# Reading a minibinder's interface with a DUF6265 protein

The target, a DUF6265 family protein from Robiginitalea (possibly one domain of it): MSKITLLPVLLILACTPTQKHNATPEKTTSTAVSETYFDWLVGRWERVGEELGKATYEFWEKAGDSEYTGFGFTLQDQDTIWQENMRLKRTGAAWALHVQAPEDPEPVVFFMTEFGPTGFTCENPELEFPKKIQYWKEEAGLHAAVSNTDMQISFAFRSEKSRNTEN

The starting design, a 68-residue minibinder: DDDEELEEEIRREARRFFFFLMLALPALRQAAKSGDEDAREQRRKIMKQMMRMIKKLLKLLRKLRKRQ

The two are predicted to dock like this:
Amino acid sequence: MSKITLLPVLLILACTPTQKHNATPEKTTSTAVSETYFDWLVGRWERVGEELGKATYEFWEKAGDSEYTGFGFTLQDQDTIWQENMRLKRTGAAWALHVQAPEDPEPVVFFMTEFGPTGFTCENPELEFPKKIQYWKEEAGLHAAVSNTDMQISFAFRSEKSRNTEN
Amino acid sequence: DDDEELEEEIRREARRFFFFLMLALPALRQAAKSGDEDAREQRRKIMKQMMRMIKKLLKLLRKLRKRQ
Repeated sequence: MSKITLLPVLLILACTPTQKHNATPEKTTSTAVSETYFDWLVGRWERVGEELGKATYEFWEKAGDSEYTGFGFTLQDQDTIWQENMRLKRTGAAWALHVQAPEDPEPVVFFMTEFGPTGFTCENPELEFPKKIQYWKEEAGLHAAVSNTDMQISFAFRSEKSRNTEN
Repeated sequence: DDDEELEEEIRREARRFFFFLMLALPALRQAAKSGDEDAREQRRKIMKQMMRMIKKLLKLLRKLRKRQ
């Protein structure tokens, strides 16, 4: 049984205290999703409120007309202690968020159930946690939440800017 | 075949548990600093979810042990 090591990849998503959901994500009921609808997700994002010595990033790129790719990782004292690949992609009329740690043979898929100009919700009711992943954009920052029927953890990111390293 | 499927399920659940811990531990630390009722309720919910995931992992490990 030595081959059952319960630490294949350390997944660390440190977050700030609870944050409120975006109170005004607009529901889009009849508008076809355009090729640019989730472009607000694109960027290099750093999670706010991490403990000293820890930094978590999400880098999102547009990979095609119907696909965005994300890479999330956490550094602790200069070591990468967590990473995962994400894909937000459309197959036919449906969008889904695919999340895959390096050790997984297949991604975990969350199907999009709501979206608006600056936000989306993806769900997988077969999981105990999370059943729901949300992303939304406010003026200067990206926000996310993970939840199930009993609880929610929310966190925020700011744009990673390479300036202002003087202090 | 069945053992391989159970082992993969255990690995998946362990990764989900570690994912949860990475989010939950900082949230617990922040909640401990606040002390208000919302923070106490958040702590209770996080602890309840943690216990649920631990129980699931223990159940799967017992199932694997019985196959040895």

The site spans strands and loops of the target. Binder helix 1 lies against a hydrophobic patch including target F129, V146, I153 and F155, and reaches the acidic loop residues E51 and D104. Helix 2 sits over target M151, near E128 and D150.

Nothing here was measured: all structures and effects on binding are computed predictions. Each trial mutates the working design, the best so far.

## Trial 1

Q: Binder R16 grazes target V108, L127 and F129, F20 packs against F129 and M151, and K45 rests on M151. What does R16F+F20M+K45H do?

A: The variant is predicted to bind much more weakly and is dropped. No reliable pose emerges. Losing F20's ring from the hydrophobic patch may contribute, but the mutations cannot be separated.

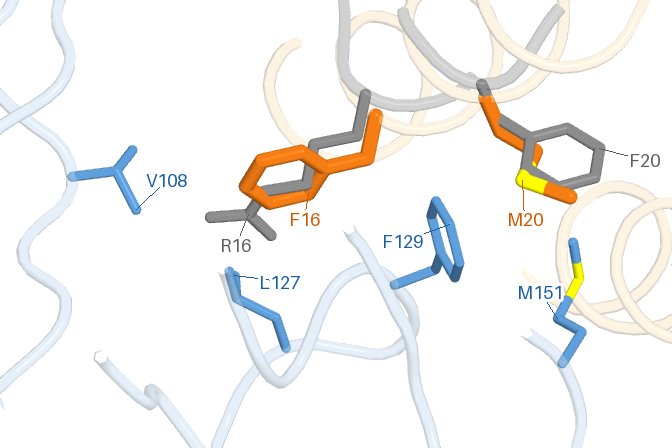
R16F and F20M near target V108, L127, F129 and M151, with old side chains gray, new ones orange and target residues blue. The close-ups each come from a single predicted structure, whose polar contacts are dashed; only those that persist from model to model count as bonds in the text.

## Trial 2

Q: On helix 1, F18 has no steady partner, F19 packs against target P130, and P26 brushes target K54. How does F18A+F19R+P26D fare?

A: It is predicted to bind more tightly and becomes the working design. R19 lies against target W82 and forms a salt bridge with E84. D26 pairs with target K54, despite the like charges of E50 and E51 nearby, and binder Q49 gains a hydrogen bond to target E128. A18 remains unengaged. The new charge pairs may help, though neither is tested alone.

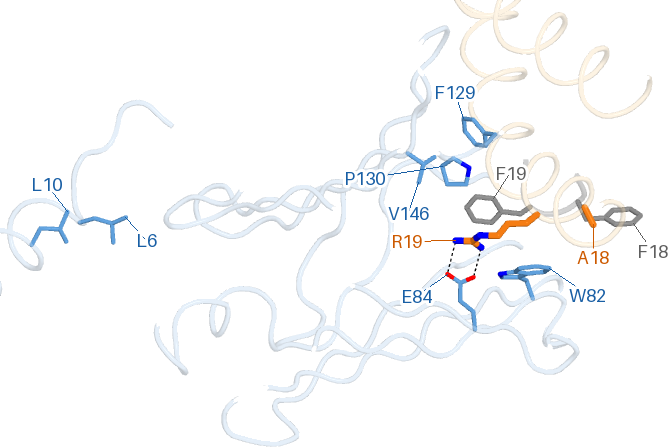
F19R and F18A, with target W82, E84, F129 and P130.

## Trial 3

Q: Binder E8 skims target P105, Q42 hydrogen-bonds to the backbone of Q152, and R52 forms salt bridges with E128 and D150. What follows from E8I+Q42I+R52Y?

A: The variant is predicted to bind more weakly and is set aside. I8 has no steady contact, I42 only brushes target M151, and Y52 packs on E128 without a charge to pair. Binder Q49 also loses its hold on target E128 and M151. New contacts elsewhere apparently cannot replace these bonds.

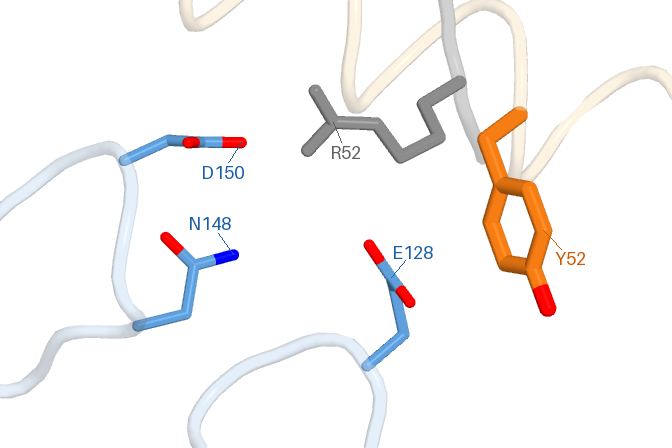
R52Y beside target E128, N148 and D150.

## Trial 4

Q: Binder L23 packs against target F155 and D26 pairs with K54, while Q49 hydrogen-bonds to E128 and N148 and rests on F129 and M151. What about L23F+D26K+Q49Y?

A: This combination is predicted to bind far more weakly, with no dependable pose, and is discarded. Larger rings may crowd the interface, and lysine at 26 could repel target K54.

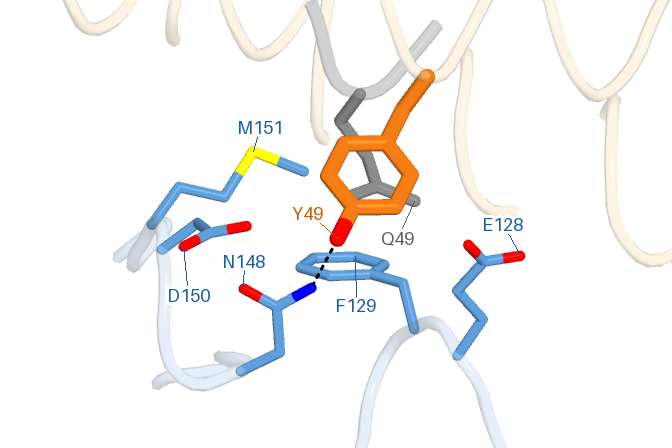
Q49Y among target E128, F129, N148, D150 and M151.

## Trial 5

Q: Binder R15 lies on target E103 and pairs with D104, and A27 grazes I153. R29 pairs with target E51 and hydrogen-bonds to the G49 backbone. How does R15N+A27L+R29H compare?

A: It is predicted to bind much more weakly, so the working design stands. L27 packs against target I153, but N15 and H29 hardly reach their acidic partners. Although binder K33 picks up target E51, losing both arginines' salt bridges probably outweighs the gains.

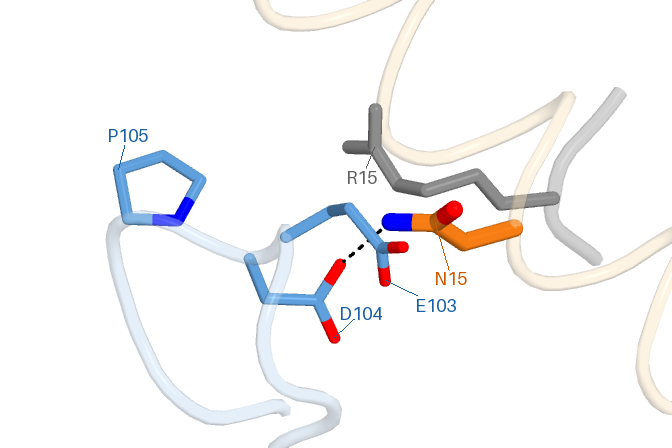
R15N beside target E103, D104 and P105.

## Trial 6

Q: Binder R19 rests on target W82 and pairs with E84, D26 pairs with K54, and R29 with E51. What happens with R19V+D26Y+R29Q?

A: It is predicted to bind about as tightly and is not adopted. V19 just brushes target W82, and Q29 still packs on E51. Y26 spreads over target R47, E50 and F155 and hydrogen-bonds to the V48 backbone. Its contacts may offset the lost salt bridges, none of which appears indispensable.

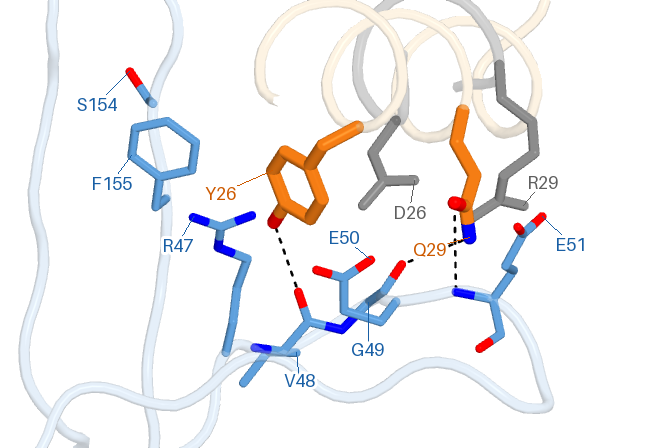
D26Y and R29Q near target R47, V48, E50, E51 and F155.

## Trial 7

Q: Binder Q30 grazes target G49, while on helix 2, K45 packs against target M151 and I46 touches it lightly. What is the effect of Q30Y+K45Q+I46V?

A: The variant is predicted to bind more weakly and is left behind. Y30 finds no steady partner, while Q45 and V46 meet target M151 much as before. The contacts do not explain the decline.

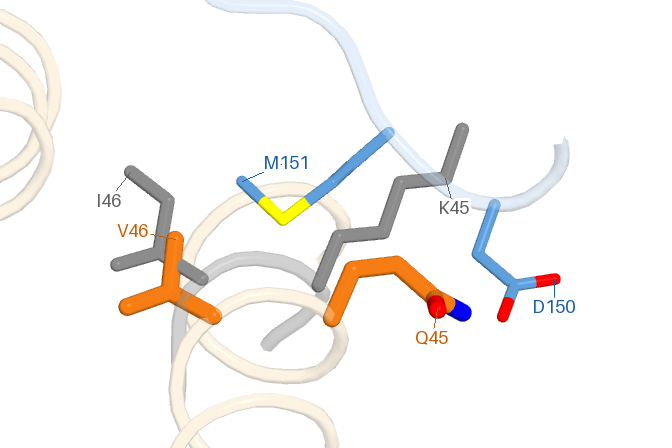
K45Q and I46V beside target D150 and M151.

## Trial 8

Q: Binder R15 pairs with target D104, R19 pairs with E84, and F20 sits on F129 and M151. Where does R15E+R19M+F20Y lead?

A: It is predicted to bind far more weakly and is rejected. The model finds no convincing pose. Glutamate at 15 would face the acidic target E103 and D104, and tyrosine could push a hydroxyl into a hydrophobic contact. Either might be costly.

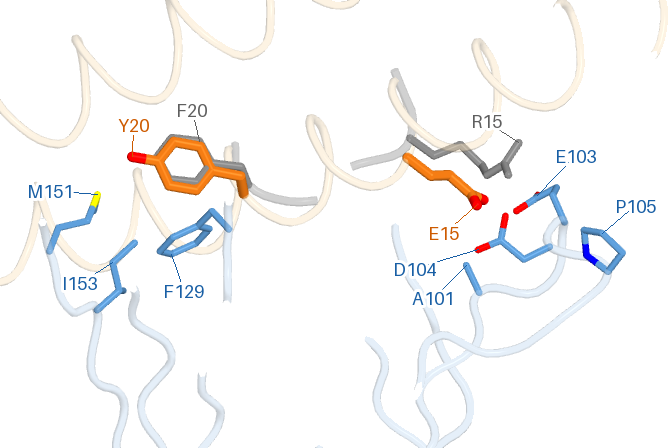
F20Y and R15E, with target E103, D104, F129 and M151.

## Trial 9

Q: Binder R16 brushes target L127, R29 pairs with E51, and R52 bridges E128 and D150. What does R16M+R29N+R52L bring?

A: This variant is predicted to bind more weakly and is not kept. The pose shifts. M16 packs on target L127 and N29 hydrogen-bonds to E51, but L52 scarcely meets E128. Removing positive charge from beside these acidic loops is a plausible cause.

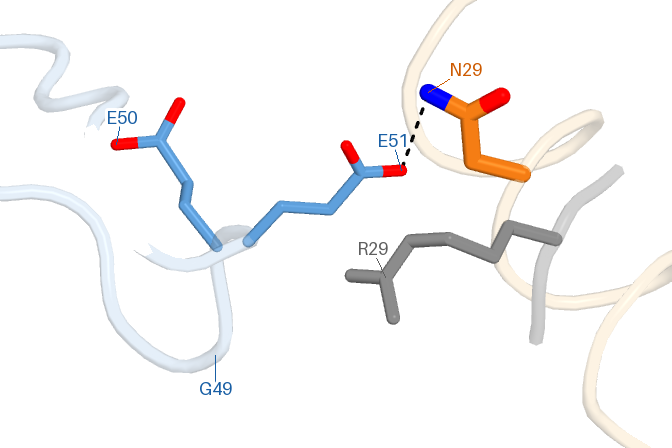
R29N beside target G49, E50 and E51.

## Trial 10

Q: Binder D26 pairs with target K54, Q30 skims G49, and R52 pairs with E128 and D150. How does D26P+Q30R+R52K turn out?

A: It is predicted to bind about equally well, so the working design stays. The restored proline grazes target R47 and E50, and R30 has no steady contact. K52 keeps the salt bridge to target E128, though not D150. Positive charge at 52 may matter more than arginine's shape, and D26 again looks replaceable.

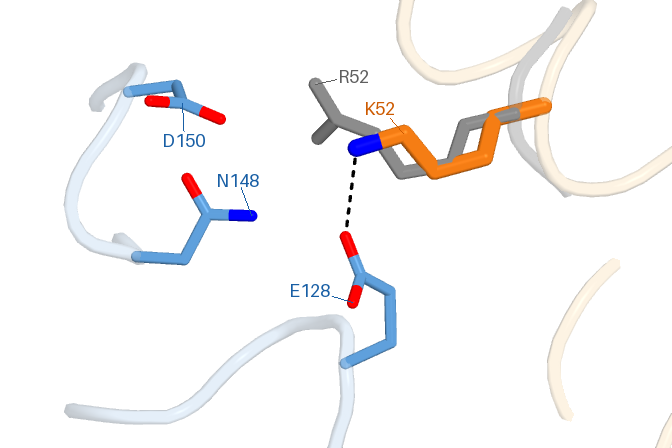
R52K beside target E128, N148 and D150.

## Trial 11

Q: Binder D26 faces target K54, Q49 hydrogen-bonds to E128 and N148, and R52 pairs with E128 and D150. What comes of D26R+Q49F+R52E?

A: The variant is predicted to bind much more weakly, lacks a trustworthy pose and is dropped. Both charge reversals would turn salt bridges into like-charge encounters, and phenylalanine cannot make glutamine's hydrogen bonds. Any of these could contribute.

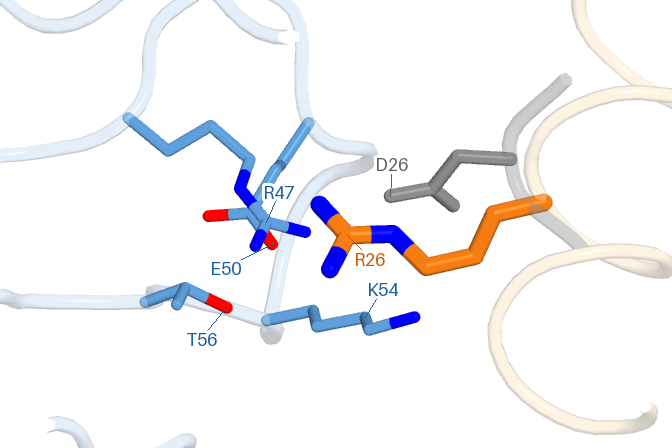
D26R laid onto the earlier design's pose, near target R47, E50, K54 and T56.

## Trial 12

Q: Binder R16 lightly touches target L127, R29 pairs with E51, and Q42 hydrogen-bonds to the Q152 backbone. What does R16K+R29Q+Q42E do?

A: It is predicted to bind more weakly and is passed over. The pose moves, K16 has no steady contact, and Q29 and E42 only graze target E51 and Q152. Glutamate cannot donate a hydrogen bond as glutamine does, which may matter. R29Q also appeared in trial 6 without a net loss, so its share is uncertain.

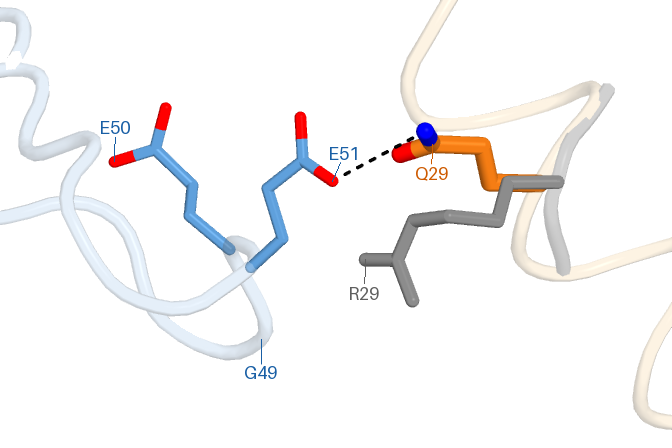
R29Q near target G49, E50 and E51.

## Trial 13

Q: Binder M22 packs against target T74, I81 and W82, Q30 brushes G49, and M53 brushes E128. How does M22H+Q30K+M53F fare?

A: The variant is predicted to bind more tightly and takes over as the working design. H22 keeps only the contact with target W82, and K30 still skims G49. F53 now packs against target F129, and binder R16 settles onto L127. Added aromatic packing on F129 is a likely contributor, though no variant isolates it.

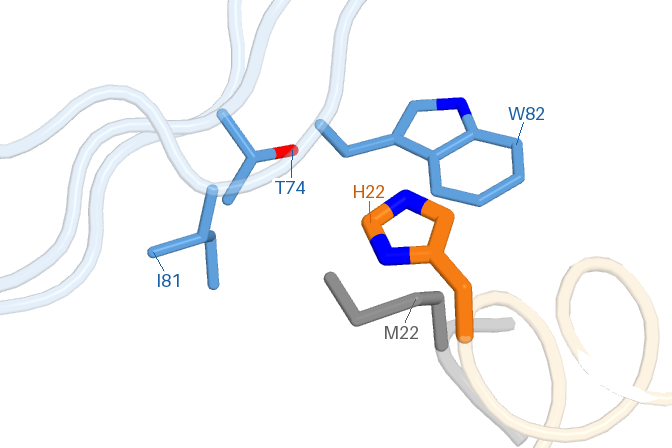
M22H beside target T74, I81 and W82.

## Trial 14

Q: Binder R16 now rests on target L127 and H22 on W82, while I46 grazes M151. What follows from R16I+H22T+I46L?

A: It is predicted to bind far more weakly and is discarded. With no reliable pose, the cause is unclear. The shorter, branched side chains at 16 and 22 may fail to reach their partners.

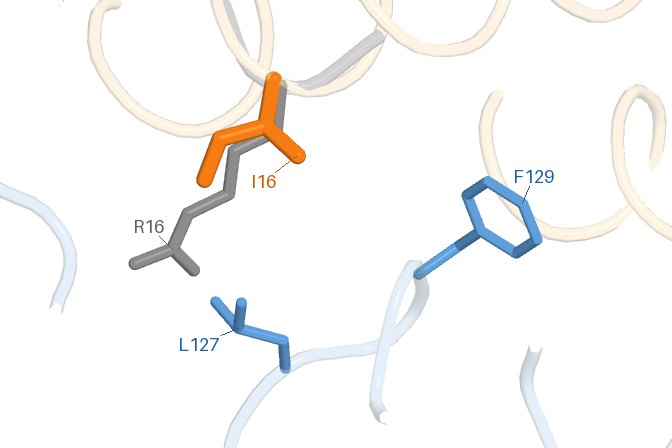
R16I laid onto the earlier design's pose, near target L127 and F129.

## Trial 15

Q: Binder R15 pairs with target D104, F20 packs against F129 and M151, and F53 also meets F129. What about R15Y+F20Y+F53A?

A: This set is predicted to bind much more weakly, with no credible pose, and is not carried forward. It removes the charge at 15 and alters both rings on target F129, so the damage may be shared.

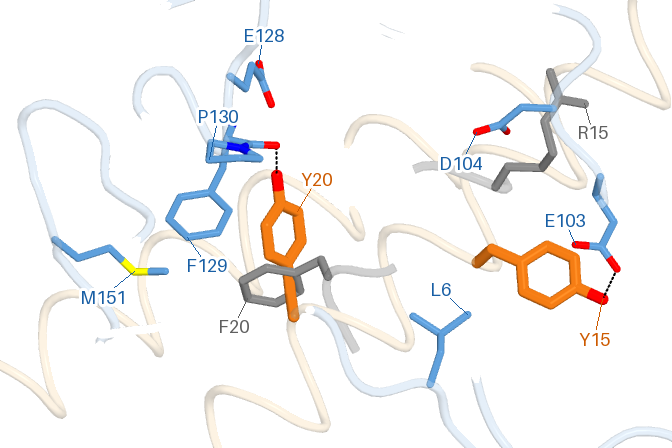
R15Y and F20Y, with target E103, D104, F129 and M151.

## Trial 16

Q: Binder F20 and Q49 both pack against target F129 and M151, Q49 also hydrogen-bonds to E128 and N148, and R29 pairs with E51. What is the effect of F20W+R29Y+Q49I?

A: The variant is predicted to bind more weakly, leaving the working design in place. W20 keeps target F129 but loses M151, Y29 lies on E50 and E51, and I49 packs without hydrogen bonds. Extra hydrophobic contacts from binder L23 and A27 seem not to repay the lost polar ones.

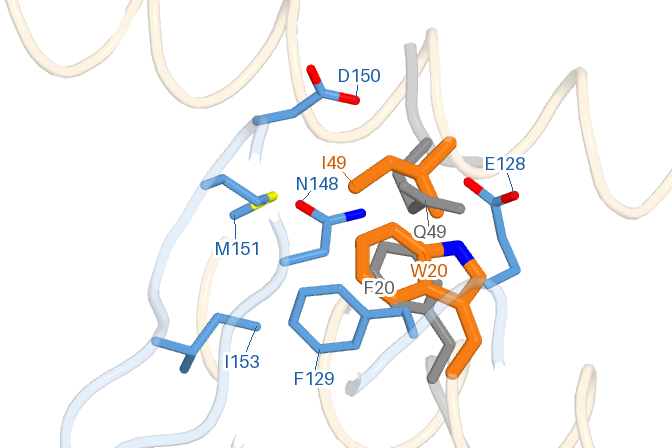
Q49I and F20W among target E128, F129, N148, M151 and I153.

## What this target wants

The best design comes from trial 13 and carries F18A+F19R+M22H+P26D+Q30K+M53F. It is predicted to bind much more tightly than the start, with a confidently modelled interface.

Its sequence: DDDEELEEEIRREARRFARFLHLALDALRKAAKSGDEDAREQRRKIMKQMMRFIKKLLKLLRKLRKRQ

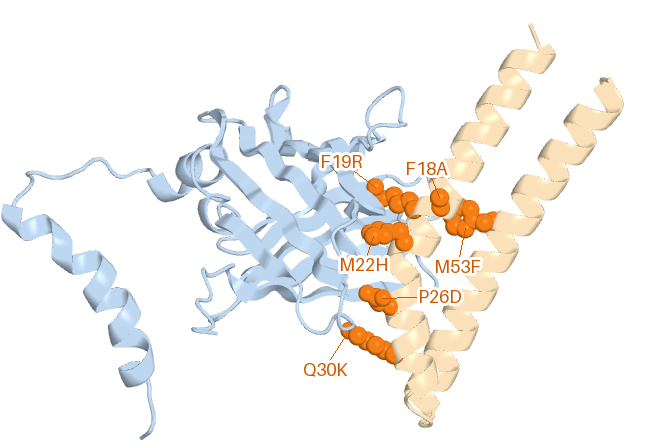
The final complex, with the target pale blue, the binder pale orange and side chains that differ from the start as orange spheres.

Because mutations came in groups, each preference is an inference. The predictions favor a hydrophobic center, with binder F20 and F53 on target F129, L23 on F155, and F20 and K45 on M151. They also favor glutamines at binder positions 42 and 49, hydrogen-bonded to the target's Q152 backbone and to E128 and N148. Every variant replacing F20, Q42 or Q49 fares worse.

Around this center, the predictions favor positive charge facing the target's acidic loops: arginine at 15 for D104, arginine or lysine at 52 for E128, and less strictly arginine at 29 for E51. Binder R16 on target L127 and H22 on W82 also look worth keeping. Positions 19 and 26 seem more flexible, since their salt bridges can be lost without a net predicted cost.

The predictions argue against acidic residues at 15 or 52, positive residues at 26 beside target K54, and trading the hydrogen-bonding glutamines for hydrophobic bulk.